Shaping an antibody to an arginine-rich site on a JetD domain

Arginine is an awkward residue to bind: its tip is charged and seeks polar partners, while its long stem is largely hydrocarbon. The target, a Wadjet protein JetD C-terminal domain-containing protein from Corynebacterium, presents several arginines among nonpolar side chains, on a site built from helices and loops. A binder has to accommodate both kinds of chemistry in a small space.

Target sequence: MSCTPTERHITYWGDLDAAGFAILNAVRAHFPHTTSLLMDTATVTEFQHLAVPDPGDGSAALTHLSTEEQRAYRLLFTACRLRIEQERIPFAHVNAVIHATLAAA

Starting antibody Fv, heavy and light variable domains: VH: QVQLVQSGAEVKKPGSSVKVSCKASGYDFEDFLIHWVRQAPGQGLEWMGWIDPMFDDIQYNEKFKGRVTITADKSTSTAYMELSSLRSEDTAVYYCARSRGGIDYWGQGTTVTVSS VL: DIQMTQSPSSLSASVGDRVTITCKASQNISDYLAWYQQKPGKAPKSLISSASTLESGVPSRFSGSGSGTDFTLTISSLQPEDFATYFCQQNFGLTRTFGQGTKVEIK

Structure prediction before any mutation:
């Protein structure tokens, strides 16, 4: 047995909405080294023009989010109750962020 | 009970700055946004920006970006709005307001008069 | 930016009249619209949130309707204390925009 479930690395990229952050929170509860892609305040701010109403419940305490993910979640819930679908983010932007992340690793 | 109490009236010269305070009480300050809204004499309401006191995240109305600075002090439950390079058209009543979604409580307003 | 246009800019009415004020958004804002009442020399007061939800303590003669781009505030039977200026406000997204206001005056 070479690895426990808690040592697995997962990169999660979901919708910027109450449900997407809840999934990230649940995944990180079991896999503490989980990272997120484009689920931060910079992404919310840059792509707010793509946002649509989020009927989800954003009141839940999501204790396994990073500080930056909690800021993005709160921004979406407290300020606007909006969501941004991940596939609406321009592919060139996604690729640039992935390339920057790999270059820094 | 929720209260937002603002600092007193100010008279300023063009080119100077003004800083208005908004002391919150009766609720957990970090749980709500604080907005700043102004109203020139005989005119409508104009949104200037908001701050989230929990993380100091801020959104400004682009019209004021570069002249307005919104801050919060969690230890005193007080929000501040500073407007620089004042002009006569900045003469207005300045309100702070609390929200989670829509605005539910307003400060009493602070009259700022800019005159030479 | 989302533009909010109110009409009319002002109106005159008598006590007991039915008053309708409209607000139009430049884009779909779902039901993310609020209505405020302001009397001279006073801070605004919240009347309606989410297009149609009456705030606590607001008389039932006030009602709001609409979704998307077209919204209405209705006062079913105008009372003396209802002579004021009314503002709509969008709270869709990260910014806020007020309509220019509608002044309701006694005829």
């Amino acid at each position: 047995m070479s690895c426990t479930p808690t040592e697995r690395h997962i990169t999660y990229w979901g919708d910027l909405d109450a449900a997407g952050f809840a999934i990230l929170n649940a995944v990180r509860a079991h896999f503490p080294h989980t990272t997120s892609l484009l689920m931060d305040t910079a992404t919310v701010t840059e792509f707010q023009h793509l946002a649509v109403p989020d009927p989800g419940d954003g009141s839940a305490a999501l204790t396994h989010l990073s500080t930056e993910e909690q800021r993005a979640y709160r921004l979406l819930f407290t300020a606007c109750r909006l969501r941004i679908e991940q596939e609406r983010i321009p592919f060139a932007h996604v690729n640039a962020v992935i390339h920057a992340t790999l270059a820094a690793a | 009970q929720v209260q937002l109490v603002q600092s007193g009236a100010e008279v300023k010269k063009p080119g100077s700055s003004v800083k208005v305070s908004c002391k919150a009480s009766g609720y957990d300050f970090e749980d709500f946004l604080i907005h700043w809204v102004r109203q020139a004499p005989g005119q409508g309401l104009e949104w200037m920006g908001w701050i989230d006191p929990m993380f100091d995240d801020i959104q400004y109305n682009e019209k004021f970006k570069g002249r307005v600075t919104i801050t919060a002090d969690k230890s005193t439950s007080t929000a501040y709005m500073e407007l620089s390079s004042l002009r006569s058209e900045d003469t207005a009543v300045y309100y702070c307001a609390r929200s989670r979604g829509g605005i539910d409580y307003w400060g009493q307003g602070t009259t700022v008069t800019v005159s030479s | 930016d989302i533009q909010m246009t109110q009409s009319p800019s002002s109106l005159s009415a008598s006590v007991g009249d039915r008053v309708t004020i409209t607000c139009k958004a430049s884009q779909n804002i779902s039901d993310y619209l609020a209505w405020y009442q302001q009397k001279p020399g006073k801070a605004p007061k919240s009347l309606i949130s989410s297009a149609s939800t009456l705030e606590s303590g607001v008389p039932s003669r006030f009602s709001g309707s609409g979704s998307g781009t077209d919204f209405t505030l209705t006062i079913s039977s105008l009372q003396p204390e209802d002579f004021a200026t009314y503002f709509c406000q969008q709270n869709f997204g990260l910014t806020r925009t007020f309509g220019q206001g509608t002044k309701v005056e006694i005829k």

Residues are numbered sequentially along each chain, without an antibody numbering scheme. Binder residues are marked heavy or light, and all others belong to the target. Every structure and binding effect here comes from computer prediction, with nothing measured.

At the start, the heavy chain faces Arg71, Arg74 and their helical neighbours, while the light chain reaches Gln48, Pro53 and the loop carrying Arg81. Each design is made from, and compared with, the best so far, called the baseline.

1. What does light L94Y do in CDR-L3, where the leucine rests against Gln48 and Leu75? Predicted affinity rises, and this design becomes the baseline. The tyrosine hydrogen-bonds to Gln48 and lies against it and Cys80. Nearby contacts shift: light Tyr32 gains a bond to the Asp54 backbone and heavy Asp57 meets Leu75, while heavy Leu33, Trp50 and Asp52 lose some packing. A ring with a polar tip probably suits this partly polar patch.

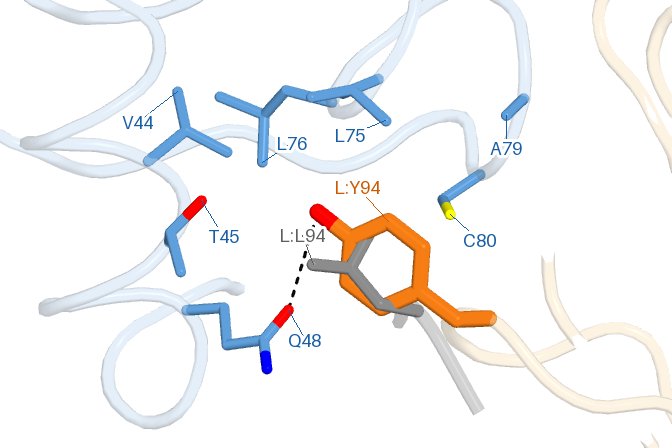
Light L94Y near Gln48, Leu75 and Cys80, with the old side chain gray, the new one orange and target residues blue. Throughout, dashed lines are the polar contacts of just the one model drawn; only those that persist from model to model count as bonds in the text.

2. How does light Y32W fare, given that this CDR-L1 tyrosine lies against Pro53 and Arg81 and hydrogen-bonds to the backbones of Asp54 and Arg81? Predicted affinity falls. Tryptophan keeps the Asp54 bond and the Arg81 packing, but loses Pro53 and the Arg81 backbone bond. Light Gly93 gains a backbone bond with Cys80, yet the larger ring seems a poorer match for the loops.

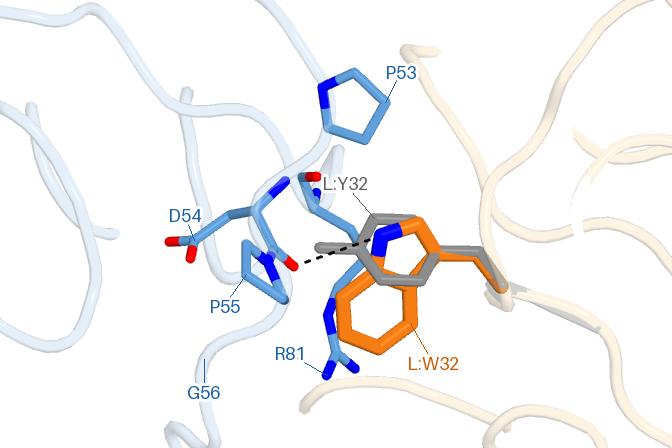
Light Y32W near Pro53, Asp54 and Arg81, with the old binder laid onto the new pose.

3. What follows from heavy D57I, which replaces a CDR-H2 aspartate that forms a salt bridge with Arg71 and touches Leu75? Predicted affinity holds about level, so the baseline stays. Isoleucine nestles against both residues. Heavy Trp50 regains Leu75, and heavy Phe55 and light Tyr94 add hydrogen bonds, while light Tyr32 loses its bond to Asp54. These gains plausibly offset the missing charge pair.

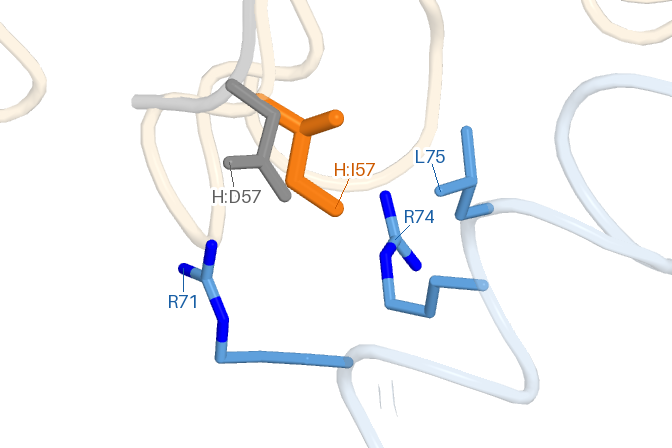
Heavy D57I beside Arg71, Arg74 and Leu75.

4. What happens when heavy R100P is paired with light Y94L? The CDR-H3 arginine only grazes Thr78 and Arg81, while the tyrosine bonds to Gln48 and contacts Cys80. The pair lowers predicted affinity. Proline just brushes Thr78, and leucine returns to Gln48 and Leu75 without a hydrogen bond. Undoing design 1 could account for the fall, leaving the proline's share unknown.

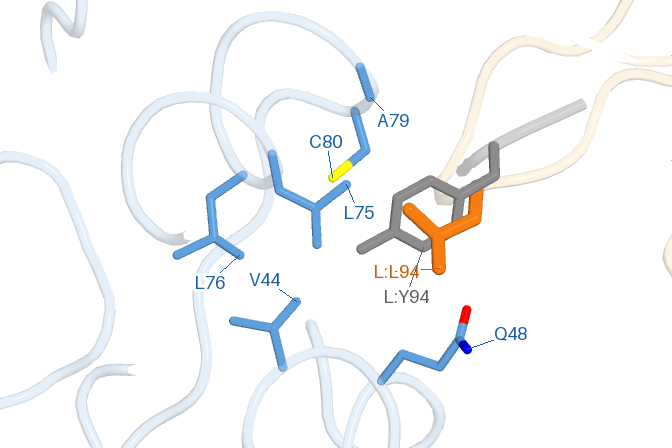
Light Y94L among Val44, Gln48, Leu75 and Cys80.

5. What comes of combining heavy F55I with heavy R100G? The CDR-H2 phenylalanine covers Gln70, Arg71 and Arg74, and the arginine skims Thr78 and Arg81. Predicted affinity falls sharply. The complex cannot be modelled reliably, so there are no new contacts to read. Losing the ring may matter, as may a more flexible CDR-H3, but the two edits cannot be separated.

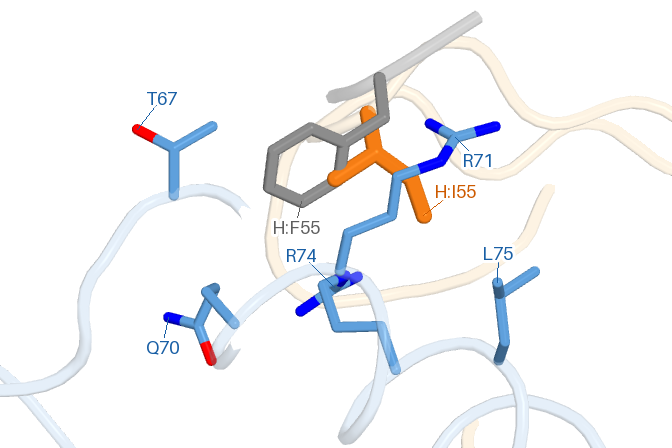
Heavy F55I near Gln70, Arg71 and Arg74.

6. How does heavy D57M compare with the aspartate, which pairs with Arg71 and touches Leu75? There is little change in predicted affinity, and the edit is not kept. Methionine stretches along Arg71, Arg74 and Leu75, heavy Trp50 again meets Leu75, and light Tyr94 bonds to the Val44 backbone. As with isoleucine, nonpolar contact appears to be a fair trade for the salt bridge.

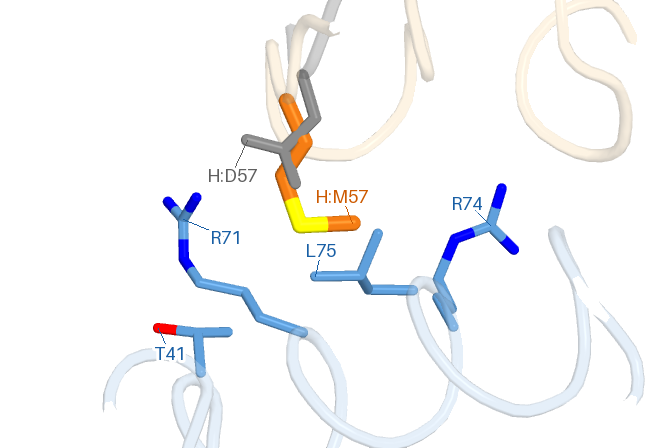
Heavy D57M alongside Arg71, Arg74 and Leu75.

7. What is the effect of light Y32D, which puts a negative charge where the tyrosine contacts Pro53, Arg81 and the Asp54 backbone? Predicted affinity falls. The aspartate forms a salt bridge with Arg81 but retains none of the tyrosine's packing or backbone bonds. Charge pairs must compete with water, and this one probably cannot repay so many losses.

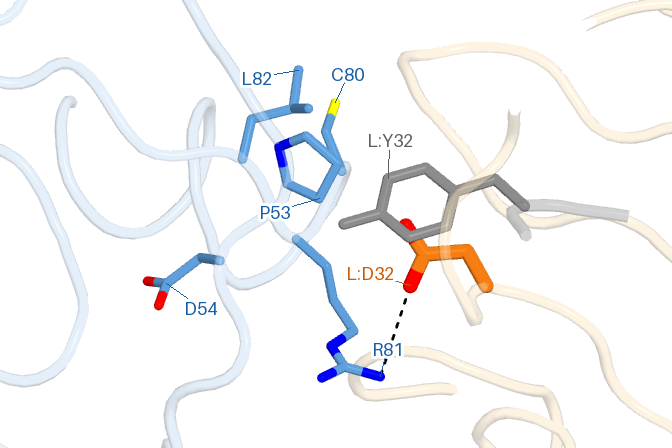
Light Y32D near Pro53, Asp54 and Arg81.

8. How does the interface respond to heavy D57Y, an aromatic ring in place of the aspartate that meets Arg71 and Leu75? The fall in predicted affinity is large, and no dependable binding arrangement emerges. Since isoleucine and methionine are tolerated, lost charge is an unlikely explanation by itself. A broad, rigid ring may simply not fit.

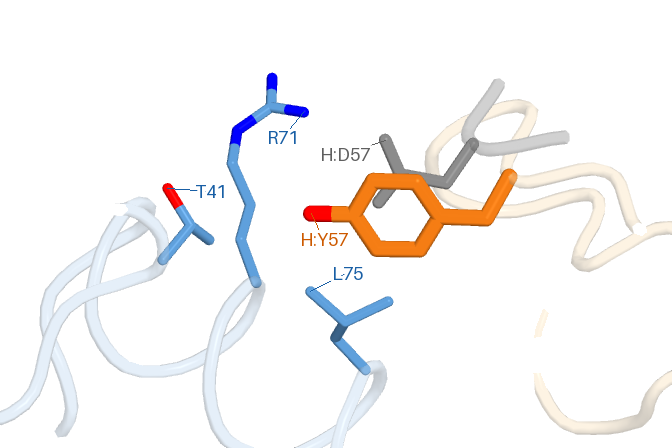
Heavy D57Y near Thr41, Arg71 and Leu75.

9. What do heavy D52L and light Y32N do together? The CDR-H2 aspartate holds Arg74 in a salt bridge, and the tyrosine engages Pro53, Asp54 and Arg81. Predicted affinity falls steeply, and the antibody's placement becomes too uncertain to describe. Each chain gives up a polar contact with the target, so either edit, or both, could be responsible.

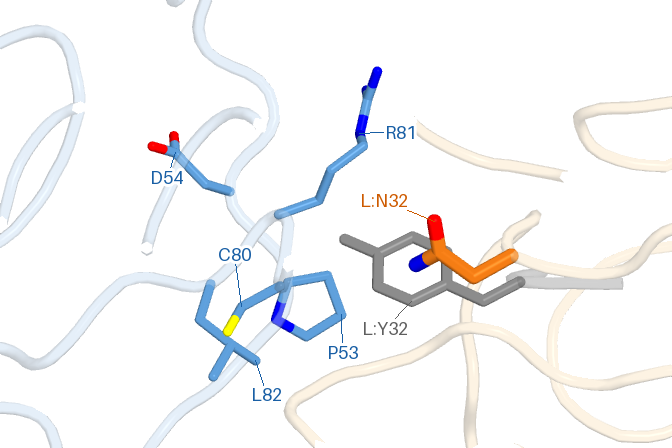
Light Y32N near Pro53, Asp54 and Arg81.

10. What difference does heavy F55Y make, adding a hydroxyl to the ring that lies over Gln70, Arg71 and Arg74? Predicted affinity falls a long way, with no trustworthy model of the complex. One possibility is that the ring's tip sits too close to the helix for a hydroxyl to find room or a bonding partner.

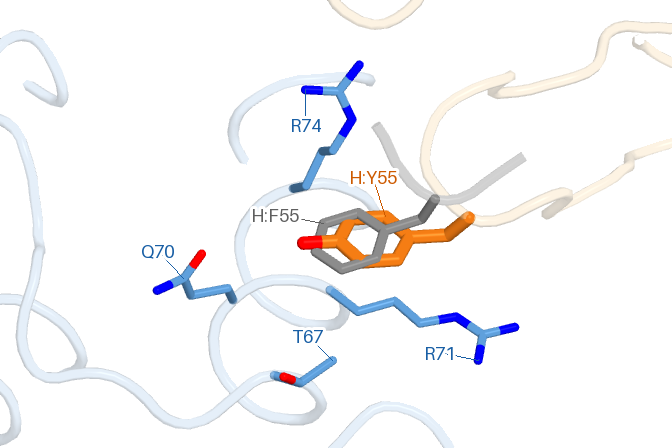
Heavy F55Y beside Thr67, Gln70, Arg71 and Arg74.

11. What does light F92Q bring to CDR-L3, where the phenylalanine leans on Leu82? The result is a fall in predicted affinity. Glutamine touches Pro53 instead, and light Tyr32 loses its bond to the Arg81 backbone. The phenylalanine probably both covers a nonpolar spot and helps position that tyrosine.

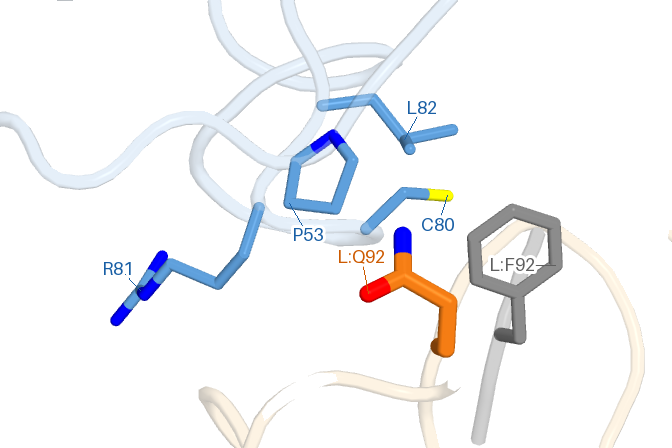
Light F92Q near Pro53, Arg81 and Leu82.

12. How do heavy L33F and heavy G102E fare as a pair? The CDR-H1 leucine touches Ala79, while the CDR-H3 glycine has no lasting target contact. Predicted affinity rises, and both edits enter the baseline. Phenylalanine reaches Arg74 as well as Ala79, the glutamate makes only marginal contact with Arg81, and heavy Gly101 gains a backbone-to-backbone bond with Thr78. Fuller packing, charge attraction or a resettled loop could each contribute, so neither edit can claim the gain alone.

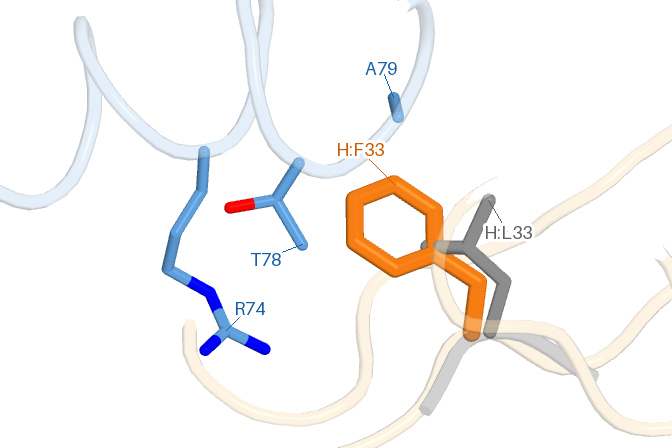
Heavy L33F beside Arg74, Thr78 and Ala79.

13. What results from light Y32L, a purely nonpolar replacement for the tyrosine that touches Pro53 and bonds to the Asp54 and Arg81 backbones? Predicted affinity falls. Leucine keeps only the packing against Arg81. Like tryptophan and aspartate, it misses Pro53 and the Arg81 backbone, which suggests that tyrosine's shape and hydroxyl work together here.

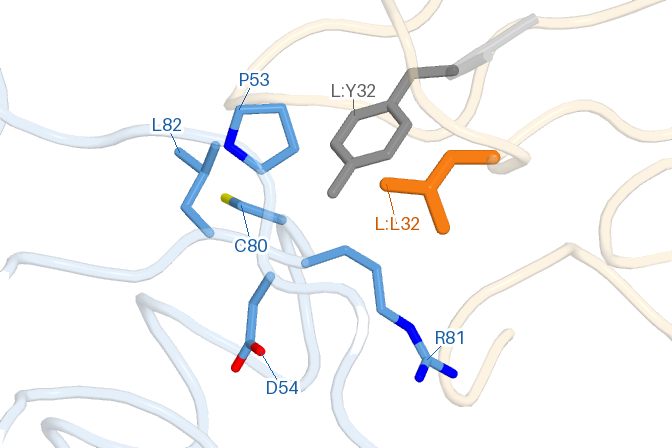
Light Y32L near Pro53, Asp54 and Arg81.

14. What does heavy F55T change, now that the phenylalanine spans Thr67, Gln70, Arg71 and Arg74? This design has lower predicted affinity than the baseline. Threonine reaches only Arg71 and is probably too short to cover the helix face. Taken with design 10, this points to a need for a broad ring with a nonpolar tip.

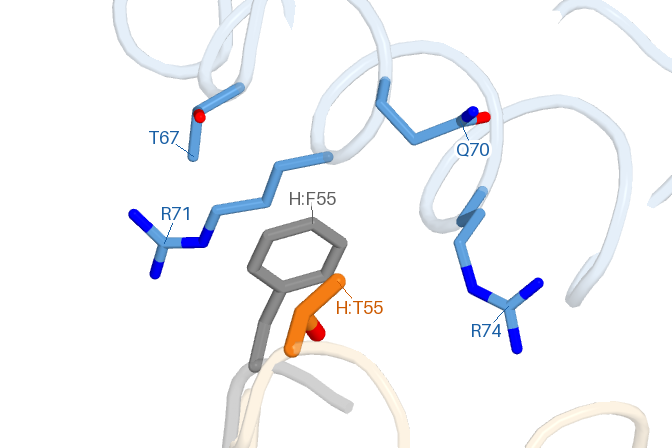
Heavy F55T beside Thr67, Gln70, Arg71 and Arg74.

15. What does light Y94L do by itself in the present baseline, where the tyrosine sits against Gln48, Leu75 and Cys80? Predicted affinity falls sharply. Leucine touches the same residues, so the contacts do not explain the size of the loss. The direction agrees with designs 1 and 4, and tyrosine may simply fill the space more completely.

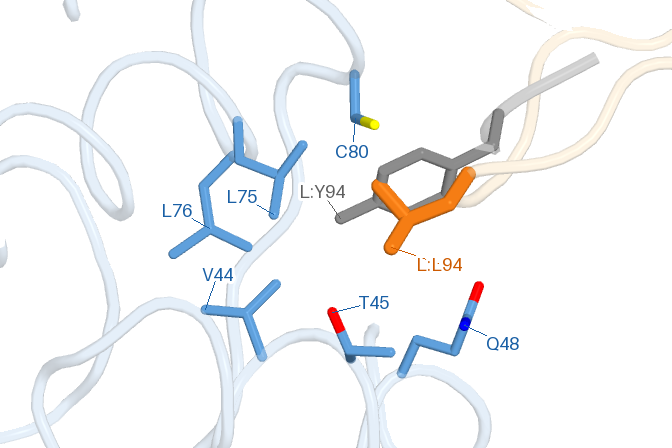
Light Y94L among Gln48, Leu75 and Cys80.

16. What happens with heavy G101L, which adds a side chain to the CDR-H3 glycine whose backbone bonds to that of Thr78? Predicted affinity rises, making this the new baseline. The backbone bond goes, but leucine settles against Cys80 and Arg81, while heavy Trp50 gains contact with Cys80 and heavy Asp52 with Arg74. The leucine likely buries surface that glycine leaves uncovered.

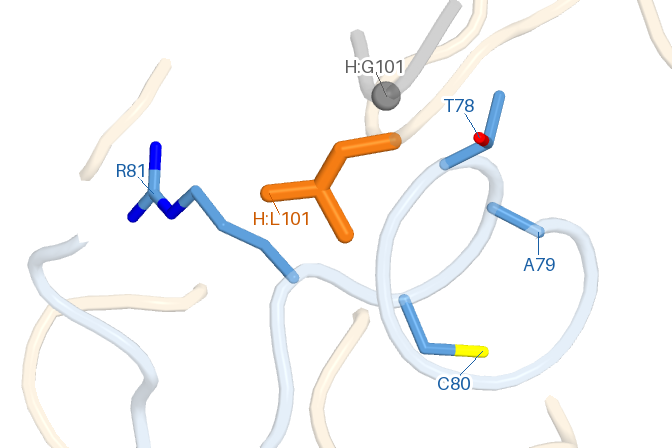
Heavy G101L near Thr78, Cys80 and Arg81.

17. What is the effect of heavy D52E, lengthening the aspartate that both nestles against Arg74 and forms a salt bridge with it? Predicted affinity takes a large fall. The salt bridge survives, but the packing does not. Heavy Phe33 also loses Arg74, and heavy Trp50 loses Ala79 and Cys80, although heavy Asp57 gains Leu75. The extra methylene probably pushes neighbouring surfaces apart even though the charge is unchanged.

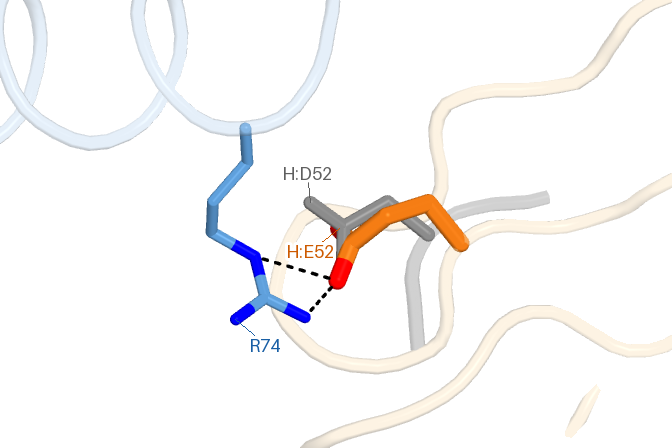
Heavy D52E beside Arg74.

The best overall is design 16, which carries light L94Y and heavy L33F, G101L and G102E. Its predicted affinity is far above that of the starting antibody, and its interface is modelled with confidence.

Final sequences: VH: QVQLVQSGAEVKKPGSSVKVSCKASGYDFEDFFIHWVRQAPGQGLEWMGWIDPMFDDIQYNEKFKGRVTITADKSTSTAYMELSSLRSEDTAVYYCARSRLEIDYWGQGTTVTVSS VL: DIQMTQSPSSLSASVGDRVTITCKASQNISDYLAWYQQKPGKAPKSLISSASTLESGVPSRFSGSGSGTDFTLTISSLQPEDFATYFCQQNFGYTRTFGQGTKVEIK

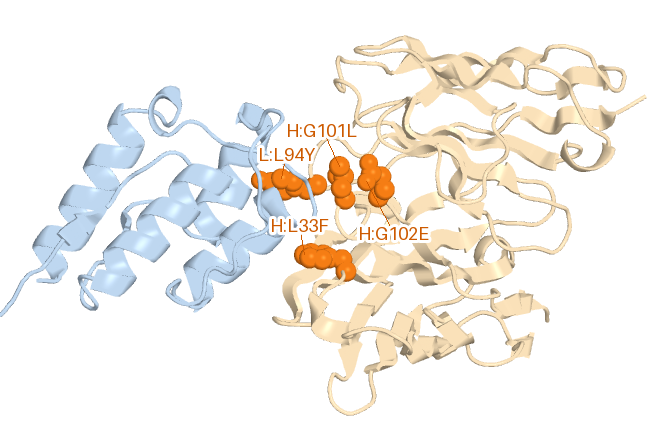
The whole final complex, with the target pale blue, the binder pale orange and the side chains that differ from the start as orange spheres.

For this target, the predictions favor close packing around the arginines, supported by well-placed polar bonds. On the helix bearing Arg71 and Arg74, they favor phenylalanine at heavy 55 and the short aspartate at heavy 52. Heavy 57 is more forgiving, accepting aspartate, isoleucine or methionine. Phenylalanine at heavy 33 and glutamate at heavy 102 are supported only as a pair.

At the loop around Arg81, the favored side chains are nonpolar leucine at heavy 101, phenylalanine at light 92 to cover Leu82, and tyrosine at light 32 to combine packing with a backbone hydrogen bond. Light 94 also calls for tyrosine, which in the final model lies among Val44, Gln48, Leu75, Leu76, Cys80 and Leu82 and bonds to the Val44 backbone.

The predictions argue against tyrosine at heavy 55 or 57, a longer acid at heavy 52, and smaller substitutes for the rings at heavy 55 and light 32, 92 and 94. Even tryptophan is disfavored at light 32. Throughout this site, a salt bridge appears to be poor compensation for a lost fit.